# Reading an Acidic Helix: An Antibody Fv on a SnoaL-like Domain

The most distinctive feature of this site is a glutamate on a helix, with a second glutamate just before it. An antibody must satisfy their negative charges while also covering the nonpolar side chains nearby. The target is a SnoaL-like domain-containing protein from Paracoccaceae, and the binder is an Fv with one heavy and one light variable domain. Structures and outcomes alike were computed, never measured, so every effect on binding described here is a prediction.

Target sequence: MRETVSKYVQNIADALVAGDASSLGRFYRYPLAVFMNDSISVELNEEASVKIFYDRRETLLRSGVKDIETRVLEVKEETDGRLRVTADWNFLTESRRVIAQNKLRYFCRVETDGELTIEIIEFLERNMGSMPDLMESVSRLH

Starting Fv, heavy then light chain: VH: EVQLVESGGGLVKPGGSLRLSCAASGYTFSTYSIHWVRQAPGKGLEWIGYIYPSEGYKHYNEKFKTRFTISVDKAKNSAYLQMNSLRAEDTAVYYCTRLGDLSFAFAYWGQGTLVTVSS VL: DIQMTQSPSSLSASVGDRVTITCRASEDISGLLAWYQQKPGKVPKLLIYDADILETGVPSRFSGTGSGTDYTLTISSLQPEDVATYFCQQYTNHPYTFGQGTKLEIK

Computed backbone of the complex, before any changes:
């Protein structure tokens, strides 16, 4: 289970880096709730997420990030059968230096075929590097 | 004002191909998805798929994915539906649609173009 | 696929009657539901989106309500020009799907 979840989370990050928007129809269940600091946003359906996906990728490219490495810290089954997943996203330059980190919590639905879909995303921590304005843009990536 | 105009419908034999066009005007074409929806005579509505013109991203109803292709020409503010291996059950009025300014519902419809697949 | 089931399939009512049409989704669609009117020989017209928001230019006798899996379109006082087939549609998850339609006639 933890290895399957780790691959799932890394695939999401890889799709963002690659610009592969087909991930939005495969890895998410809509409406998708995103909790950031003191705000909530809702991506109502795939069409809403497609615009956001490409905007986030543009931000990623402008920041100098070349790769994202994820690390699953915790996988816990909730009483309603959902999986709660805590993970780090480490944002890497071409030289492999970590310039930003997000700590995220996902609430995943387990589909009947065993595939996972994210319904809720919660940003827990953001660690900015030496360039706070650039890192603030990157810190909204999930 | 937003306008969508379909064209290219007609009579085609089973196994044939046809390309439908949707000419869009009155808005910034690249910023809204274009959807294709069909209606067989006297029947309900069926969603075919969409394209997001600025990036070219598409999503198809799996029922049509192997035979139908959606594309755009941004210079002409136009979307296309290429239909291959047509069958009698593909006989329908085909519409292009656009989402509302404030909603993800189909607020704008073209007049439709009739495709008849018959021997 | 999310199946949308409308009830009734057809009905006849008199001018001035209150008319109610229902739509049931096979799973929770979170209020991302539209109602369309299609008059004979015409293209579909959006009446209501997000379950209860009236599209601009639609008469106020039309209203929508519902949540989860159960949704309702109401015409508070039926007019002769309301003769049409009415469709519900969900747009929460692909493929987007429509109800089979409800044909409304005047007695």
């Amino acid at each position: 289970m933890r290895e399957t979840v780790s691959k799932y989370v890394q695939n999401i990050a890889d799709a963002l880096v690659a610009g592969d928007a087909s991930s939005l129809g495969r890895f998410y269940r809509y409406p998708l709730a995103v909790f950031m600091n003191d705000s909530i946003s809702v991506e109502l359906n795939e069409e809403a997420s497609v615009k956001i996906f490409y905007d986030r990728r543009e931000t990623l490219l402008r920041s100098g990030v070349k790769d994202i490495e994820t690390r699953v810290l915790e996988v816990k089954e909730e009483t309603d059968g959902r999986l709660r997943v805590t993970a780090d996203w480490n944002f890497l330059t071409e030289s492999r230096r970590v310039i930003a980190q997000n700590k995220l919590r996902y609430f995943c639905r387990v589909e009947t075929d065993g595939e996972l879909t994210i319904e809720i995303i919660e940003f827990l921590e953001r660690n900015m590097g030496s360039m706070p304005d650039l890192m603030e843009s990157v810190s909204r990536l999930h | 004002e937003v306008q969508l105009v379909e064209s290219g419908g007609g009579l085609v034999k089973p196994g044939g191909s046809l390309r439908l066009s949707c000419a869009a005007s009155g808005y910034t074409f690249s910023t809204y998805s274009i959807h294709w929806v069909r209606q067989a005579p006297g029947k309900g509505l069926e969603w075919i798929g969409y394209i997001y013109p600025s990036e070219g991203y598409k999503h198809y109803n799996e029922k049509f994915k192997t035979r139908f292709t959606i594309s755009v020409d941004k210079a002409k503010n136009s979307a296309y539906l290429q239909m291959n291996s047509l069958r009698a059950e593909d006989t329908a009025v085909y519409y292009c649609t656009r989402l509302g300014d404030l909603s993800f519902a189909f607020a704008y419809w073209g007049q439709g173009t009739l495709v008849t697949v018959s021997s | 696929d999310i199946q949308m089931t409308q009830s009734p399939s057809s009905l006849s009512a008199s001018v001035g009657d209150r008319v109610t049409i229902t739509c049931r989704a096979s799973e929770d669609i979170s209020g991302l539901l539209a109602w369309y009117q299609q008059k004979p020989g015409k293209v579909p017209k959006l009446l209501i989106y997000d379950a209860d928001i009236l599209e601009t230019g639609v008469p106020s006798r039309f209203s929508g309500t519902g949540s989860g899996t159960d949704y309702t379109l109401t015409i508070s006082s039926l007019q002769p020009e309301d003769v049409a087939t009415y469709f519900c549609q969900q747009y929460t998850n692909h493929p987007y799907t429509f109800g089979q339609g409800t044909k409304l006639e005047i007695k």

Residues are numbered sequentially along each chain as shown. The central glutamate is target E47, and its neighbor is E46. In the starting model, heavy Y50, L99 and F104 packed on E47, while light H94 and Y96 hydrogen-bonded to it. Around this center, the heavy chain covered target V50 and Y54, and the light chain reached target R29, Y30, P31, L44 and N45.

## The L44 loop and the V50 helix

The first candidate combined three mutations: heavy S103→G in CDR-H3, light L32→R in CDR-L1 and light T92→D in CDR-L3. Together they were computed to be strongly unfavorable, and the starting Fv remained the working design. Light L32 had packed on target L44, light T92 had only grazed the loops around it, and heavy S103 had no steady contact. The variant gave no reliable pose, so its new contacts are unknown. A likely contributor was the charge that arginine brought to a nonpolar contact with L44.

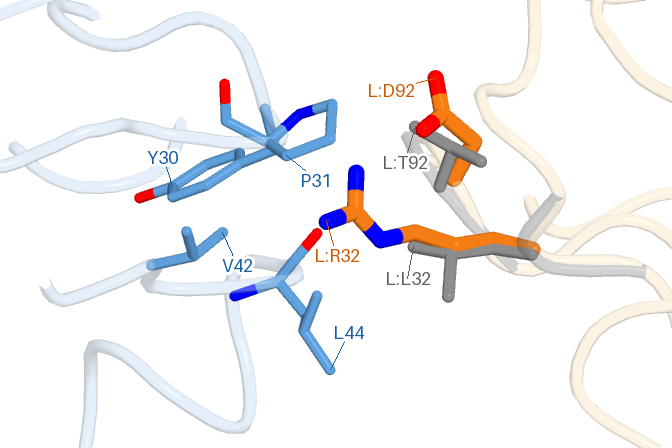
Light T92→D and L32→R laid onto the earlier design's pose, with old side chains gray, new ones orange and target residues Y30, P31, V42 and L44 blue. The close-ups each come from a single predicted structure, whose polar contacts are dashed; some don't hold up in repeat predictions, and the text doesn't count them.

The next candidate paired heavy Y52→F in CDR-H2 with light S30→Y in CDR-L1. The pair was expected to enhance affinity, a plain gain, and became the working design. Heavy Y52 had packed on target V50 and Y54; F52 packed on V50 and E47. Light Y30 kept the contact with target P31 that S30 had made. Phenylalanine, lacking tyrosine's hydroxyl, probably suited nonpolar V50, but the two mutations were not separated.

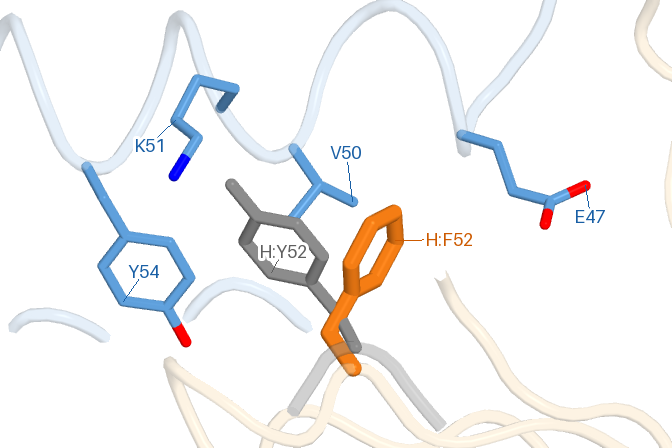
Heavy Y52→F beside target E47, V50, K51 and Y54.

Light L32→Q and light Y91→V were then tried together. This candidate was expected to reduce affinity by a large margin and was set aside. In the working design, L32 packed on target L44, and the backbone of Y91 hydrogen-bonded to target N45. Neither replacement could be placed reliably. Glutamine's polar side chain was probably a poor match for L44; the part played by valine is less clear, since a backbone bond does not directly require tyrosine's side chain.

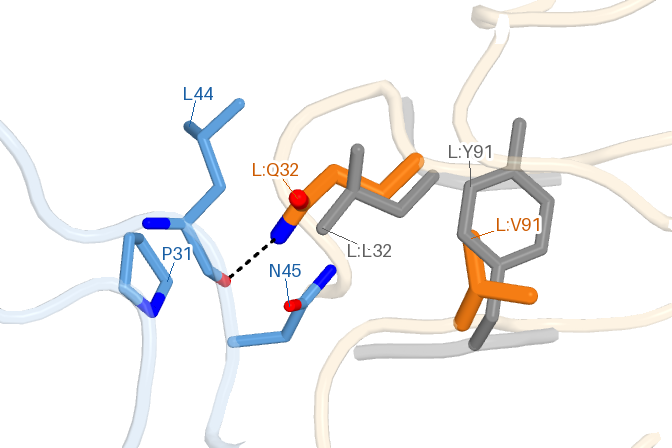
Light L32→Q and Y91→V beside target P31, L44 and N45.

## E47 and the third CDR loops

Two CDR-L3 mutations came next, light T92→Y and light Y96→K. They were computed to be unfavorable, again by a wide margin, and the working design stood. Light T92 had made only marginal contact with target Y30, P31, L44 and N45, whereas Y96 both packed on and hydrogen-bonded to target E47. No dependable pose showed what replaced those contacts. Lysine's positive charge might have been expected to suit E47, so charge alone does not explain the result; loss of the aromatic ring may have mattered.

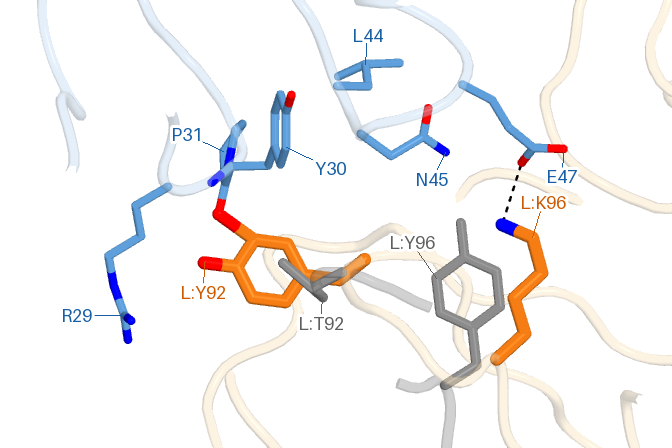
Light T92→Y and Y96→K beside target R29, Y30, P31, L44, N45 and E47.

In CDR-H3, heavy L99→F was joined with heavy F104→R. The combination was expected to reduce affinity severely, and neither mutation was kept. L99 had only a slight contact with target E47, while F104 packed on target N45, E47 and A48. The model left the new side chains unresolved. Arginine at 104 was the likelier problem, because it placed a charged chain where an aromatic one had covered nonpolar A48.

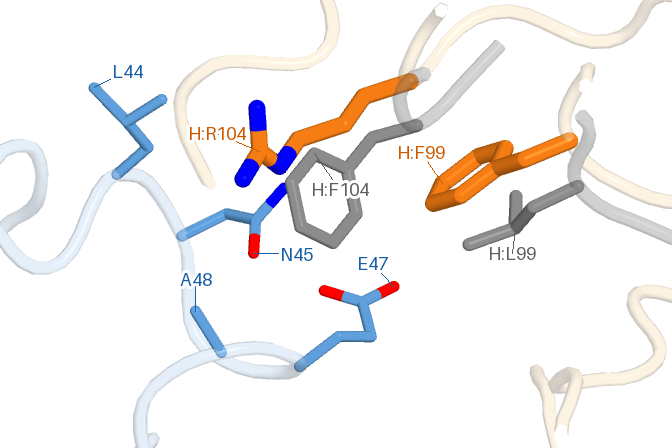
Heavy F104→R and L99→F beside target L44, N45, E47 and A48.

Another candidate carried heavy F52→S and Y57→R in CDR-H2 with heavy F104→Y in CDR-H3. It was computed to be highly unfavorable, leaving the working design unchanged. F52 had packed on target E47 and V50, F104 on N45, E47 and A48. Y57 had packed on A21, S22, E46 and V50, with a hydrogen bond to E46. The replacements had no trustworthy pose. Serine at 52 probably gave up nonpolar cover over V50, though three simultaneous mutations prevent any single assignment of blame.

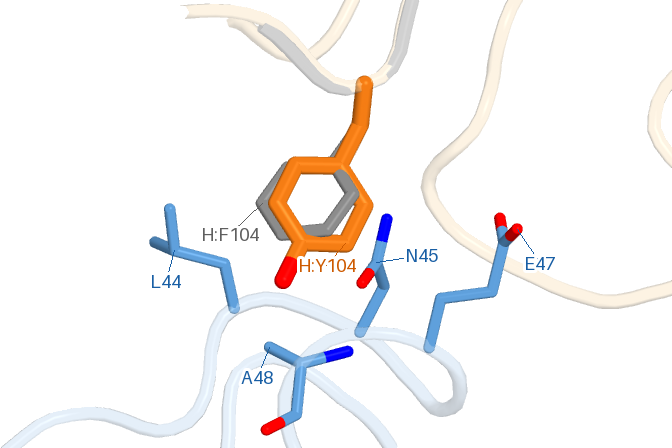
Heavy F104→Y laid onto the earlier design's pose beside target L44, N45, E47 and A48.

## The charged partners R29 and E46

Heavy F52→V was next combined with light E27→K in CDR-L1. The result was expected to reduce affinity greatly, so F52 and E27 were retained. F52 had packed on target E47 and V50; V52 made only a faint contact with V50. Light E27 had formed a salt bridge with target R29, and K27 had no steady contact. Reversing the charge at 27 probably set two positive groups against each other, although the smaller side chain at 52 may also have contributed.

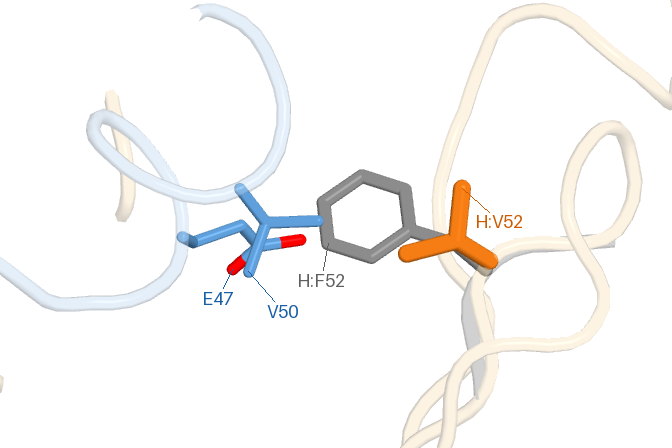
Heavy F52→V beside target E47 and V50.

The following candidate brought together heavy S33→F in CDR-H1, light Y30→W in CDR-L1 and light H94→R in CDR-L3. It was computed to be unfavorable to a large degree and was not adopted. S33 had hydrogen-bonded to target E47, Y30 had packed on P31, and H94 had packed on and hydrogen-bonded to E46. The replacements' positions were uncertain. Arginine opposite E46 would seem reasonable on charge grounds, so the known contacts do not explain this loss.

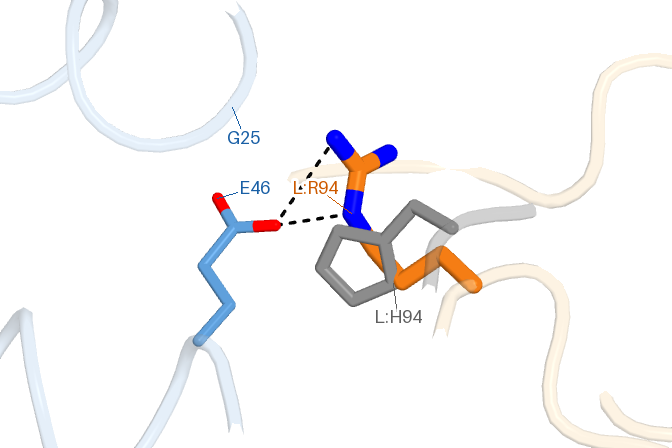
Light H94→R beside target G25 and E46.

Heavy L99→S, light Y30→W and light H94→F formed the next combination. It too was expected to reduce affinity, but by a plain rather than large margin, and the working design was kept. W30 still packed on target P31, and F94 still packed on E46, but the hydrogen bond from position 94 was gone. S99 lost even the slight contact with E47. Elsewhere, heavy Y50 lost its hydrogen bond to E46, Y57 its packing there, and F52 shifted from E47 toward K51 and Y54. Phenylalanine's inability to hydrogen-bond with the acidic E46 probably contributed.

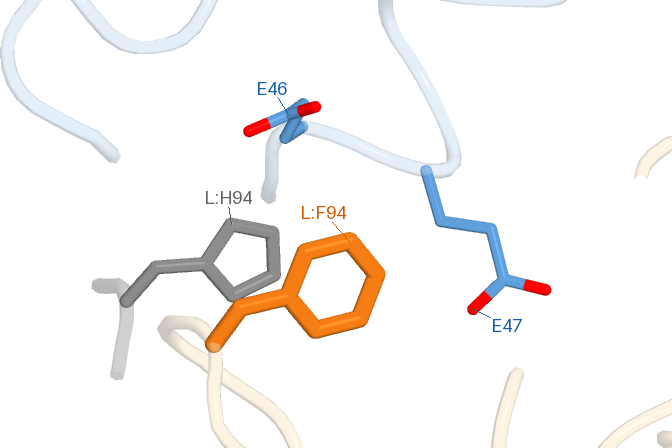
Light H94→F beside target E46 and E47.

## P31, N45 and the approach to E47

Light Y30→W returned with light Y91→L. The pair was computed to be markedly unfavorable, and both tyrosines stayed. Y30 had packed on target P31, while the backbone of Y91 had hydrogen-bonded to N45. This time neither new residue had a reliable position. Tryptophan had kept the P31 contact in the preceding candidate, so the contacts offer no clear reason for the loss; Y91→L remains a possible cause.

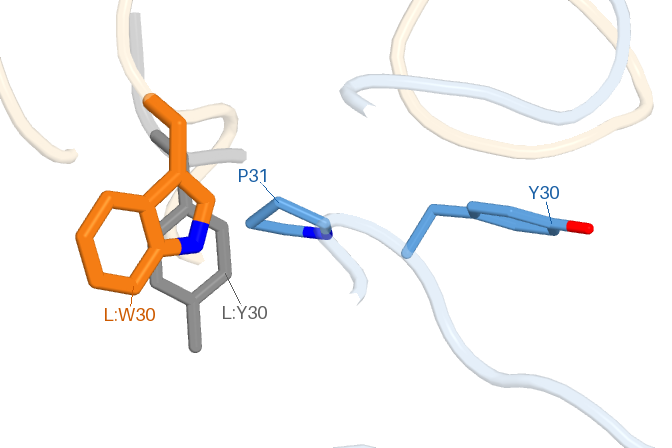
Light Y30→W beside target Y30 and P31.

Heavy S33→R, heavy S54→D and light Y91→I were then combined. Affinity was expected to fall sharply, and the working design survived intact. S33 had hydrogen-bonded to target E47, S54 had no steady contact, and Y91 had used its backbone to reach N45. The variant's interface could not be modeled with confidence. Because arginine's charge is opposite to that of E47, simple charge matching does not account for the outcome.

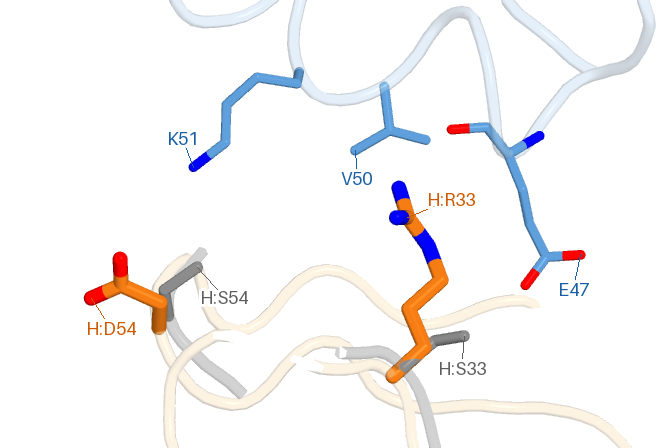
Heavy S33→R and S54→D laid onto the earlier design's pose beside target E47, V50 and K51.

The next candidate joined heavy L99→F with light L32→V. It was computed to be favorable, a plain improvement, and replaced the working design. F99 packed on target E47, which L99 had scarcely met, while V32 kept only a light contact with L44. Light Y96 gained a hydrogen bond to N45, and heavy H35 exchanged its hydrogen bond to E47 for packing. The larger aromatic side chain at 99 plausibly helped, but the gain belongs to the pair.

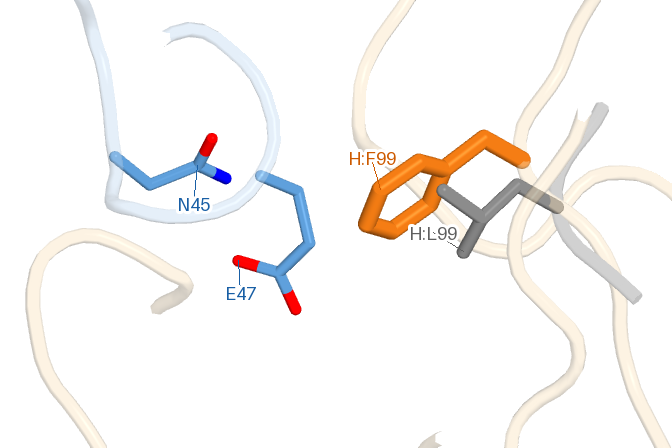
Heavy L99→F beside target N45 and E47.

## From Y30 back to E47

Heavy S54→G in CDR-H2 accompanied light N93→I in CDR-L3. Together they were expected to reduce affinity by a large amount, and neither was carried forward. S54 had no steady contact, but N93 packed on target R29 and Y30, and its side chain hydrogen-bonded to the backbone of Y30. The new arrangement was unresolved. Isoleucine's side chain cannot form that hydrogen bond, a probable part of the loss.

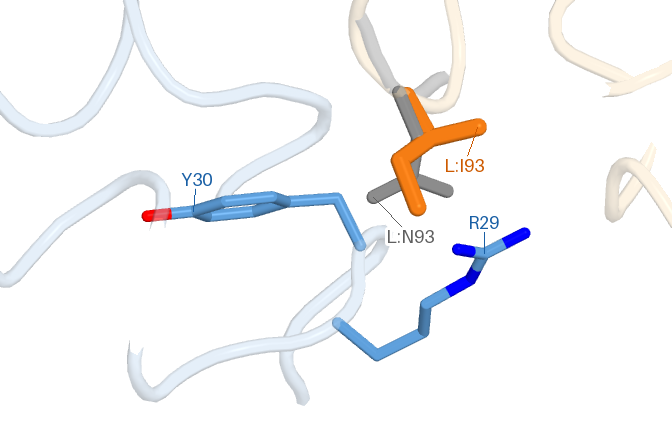
Light N93→I laid onto the earlier design's pose beside target R29 and Y30.

Heavy S33→N and heavy F52→L were tested together. They were computed to be strongly unfavorable, and the working design was retained. S33 had by now only a slight contact with target E47, while F52 packed on V50. No convincing pose emerged for the replacements. Leucine is nonpolar but lacks an aromatic ring, which may have mattered at 52; the effect of asparagine cannot be separated.

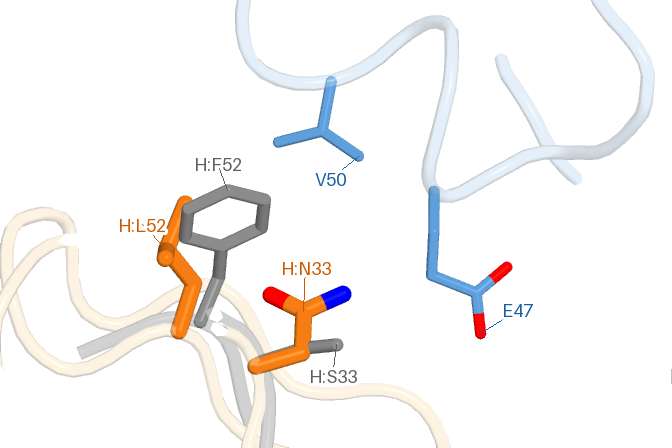
Heavy F52→L and S33→N laid onto the earlier design's pose beside target E47 and V50.

Heavy S33→V, F99→W and F104→Y made up another candidate. The trio was expected to enhance affinity, again plainly, and became the working design. V33 and W99 both packed on target E47. Y104 packed on L44 and A48, giving up F104's contacts with N45 and E47. Heavy Y50 gained packing on E46, F52 gained packing on Y54, and the side chain of light T92 gained a hydrogen bond to the backbone of Y30; heavy Y57 lost its packing on E46. Tryptophan's larger aromatic surface may have helped cover E47, but no mutation was tested alone.

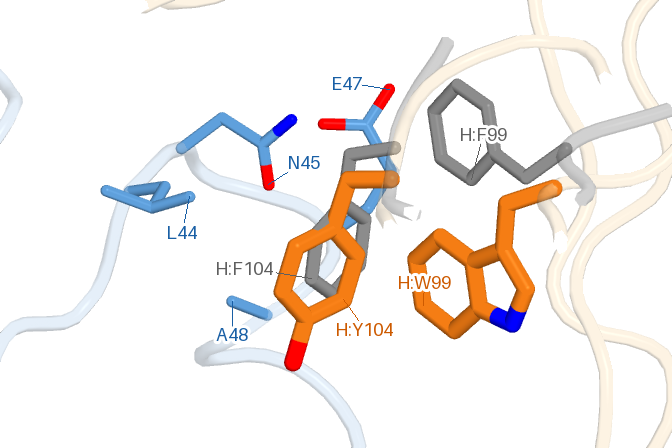
Heavy F104→Y and F99→W beside target L44, N45, E47 and A48.

This was the overall best design, with a predicted advantage over the starting Fv that was large.

Best Fv, heavy then light chain: VH: EVQLVESGGGLVKPGGSLRLSCAASGYTFSTYVIHWVRQAPGKGLEWIGYIFPSEGYKHYNEKFKTRFTISVDKAKNSAYLQMNSLRAEDTAVYYCTRWGDLSYAFAYWGQGTLVTVSS VL: DIQMTQSPSSLSASVGDRVTITCRASEDIYGVLAWYQQKPGKVPKLLIYDADILETGVPSRFSGTGSGTDYTLTISSLQPEDVATYFCQQYTNHPYTFGQGTKLEIK

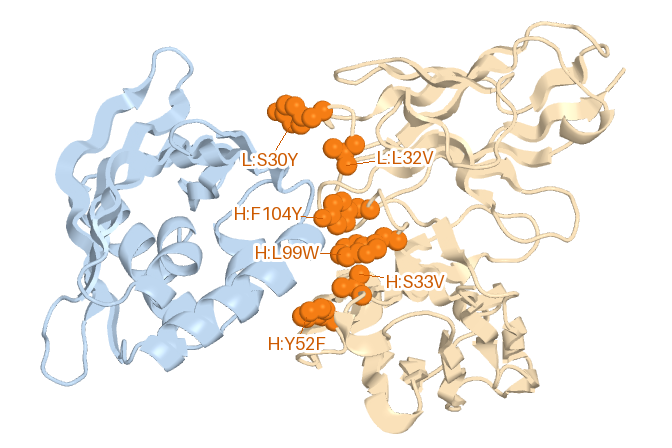
The whole complex, with the target pale blue, the binder pale orange and the side chains that differ from the start shown as orange spheres.

## What this target wants from a binder

The predictions favored an aromatic cluster around E46 and E47, supported by hydrogen bonds. Heavy Y50 and H59 and light H94 and Y96 hydrogen-bonded to these acids in the best model, while heavy W99 packed on E47. At heavy 99, phenylalanine and then tryptophan appeared in improved designs; phenylalanine also appeared in a poor one, beside F104→R. Heavy 104 favored an aromatic residue: tyrosine was accepted in the best combination, though it had failed alongside F52→S and Y57→R.

Heavy 52 favored phenylalanine over V50 and Y54. Serine, valine and leucine all appeared in much weaker candidates, always with other mutations. Valine at heavy 33 was accepted, while phenylalanine, arginine and asparagine occurred only in losing combinations.

On the light chain, the predictions favored keeping E27 opposite R29, N93 at the backbone of Y30, and a small nonpolar residue at 32 near L44, where arginine and glutamine fared badly in company. Tyrosine at 30 suited P31, and tyrosine at 91 was safest, although its recorded bond came from the backbone. The main things to avoid were reversed charge near R29, polar or charged groups against L44, and loss of aromatic cover over V50 and E47. Extra positive charge near the glutamates was no reliable shortcut: the arginine and lysine variants there all fell in mixed candidates, so their individual effects remain uncertain.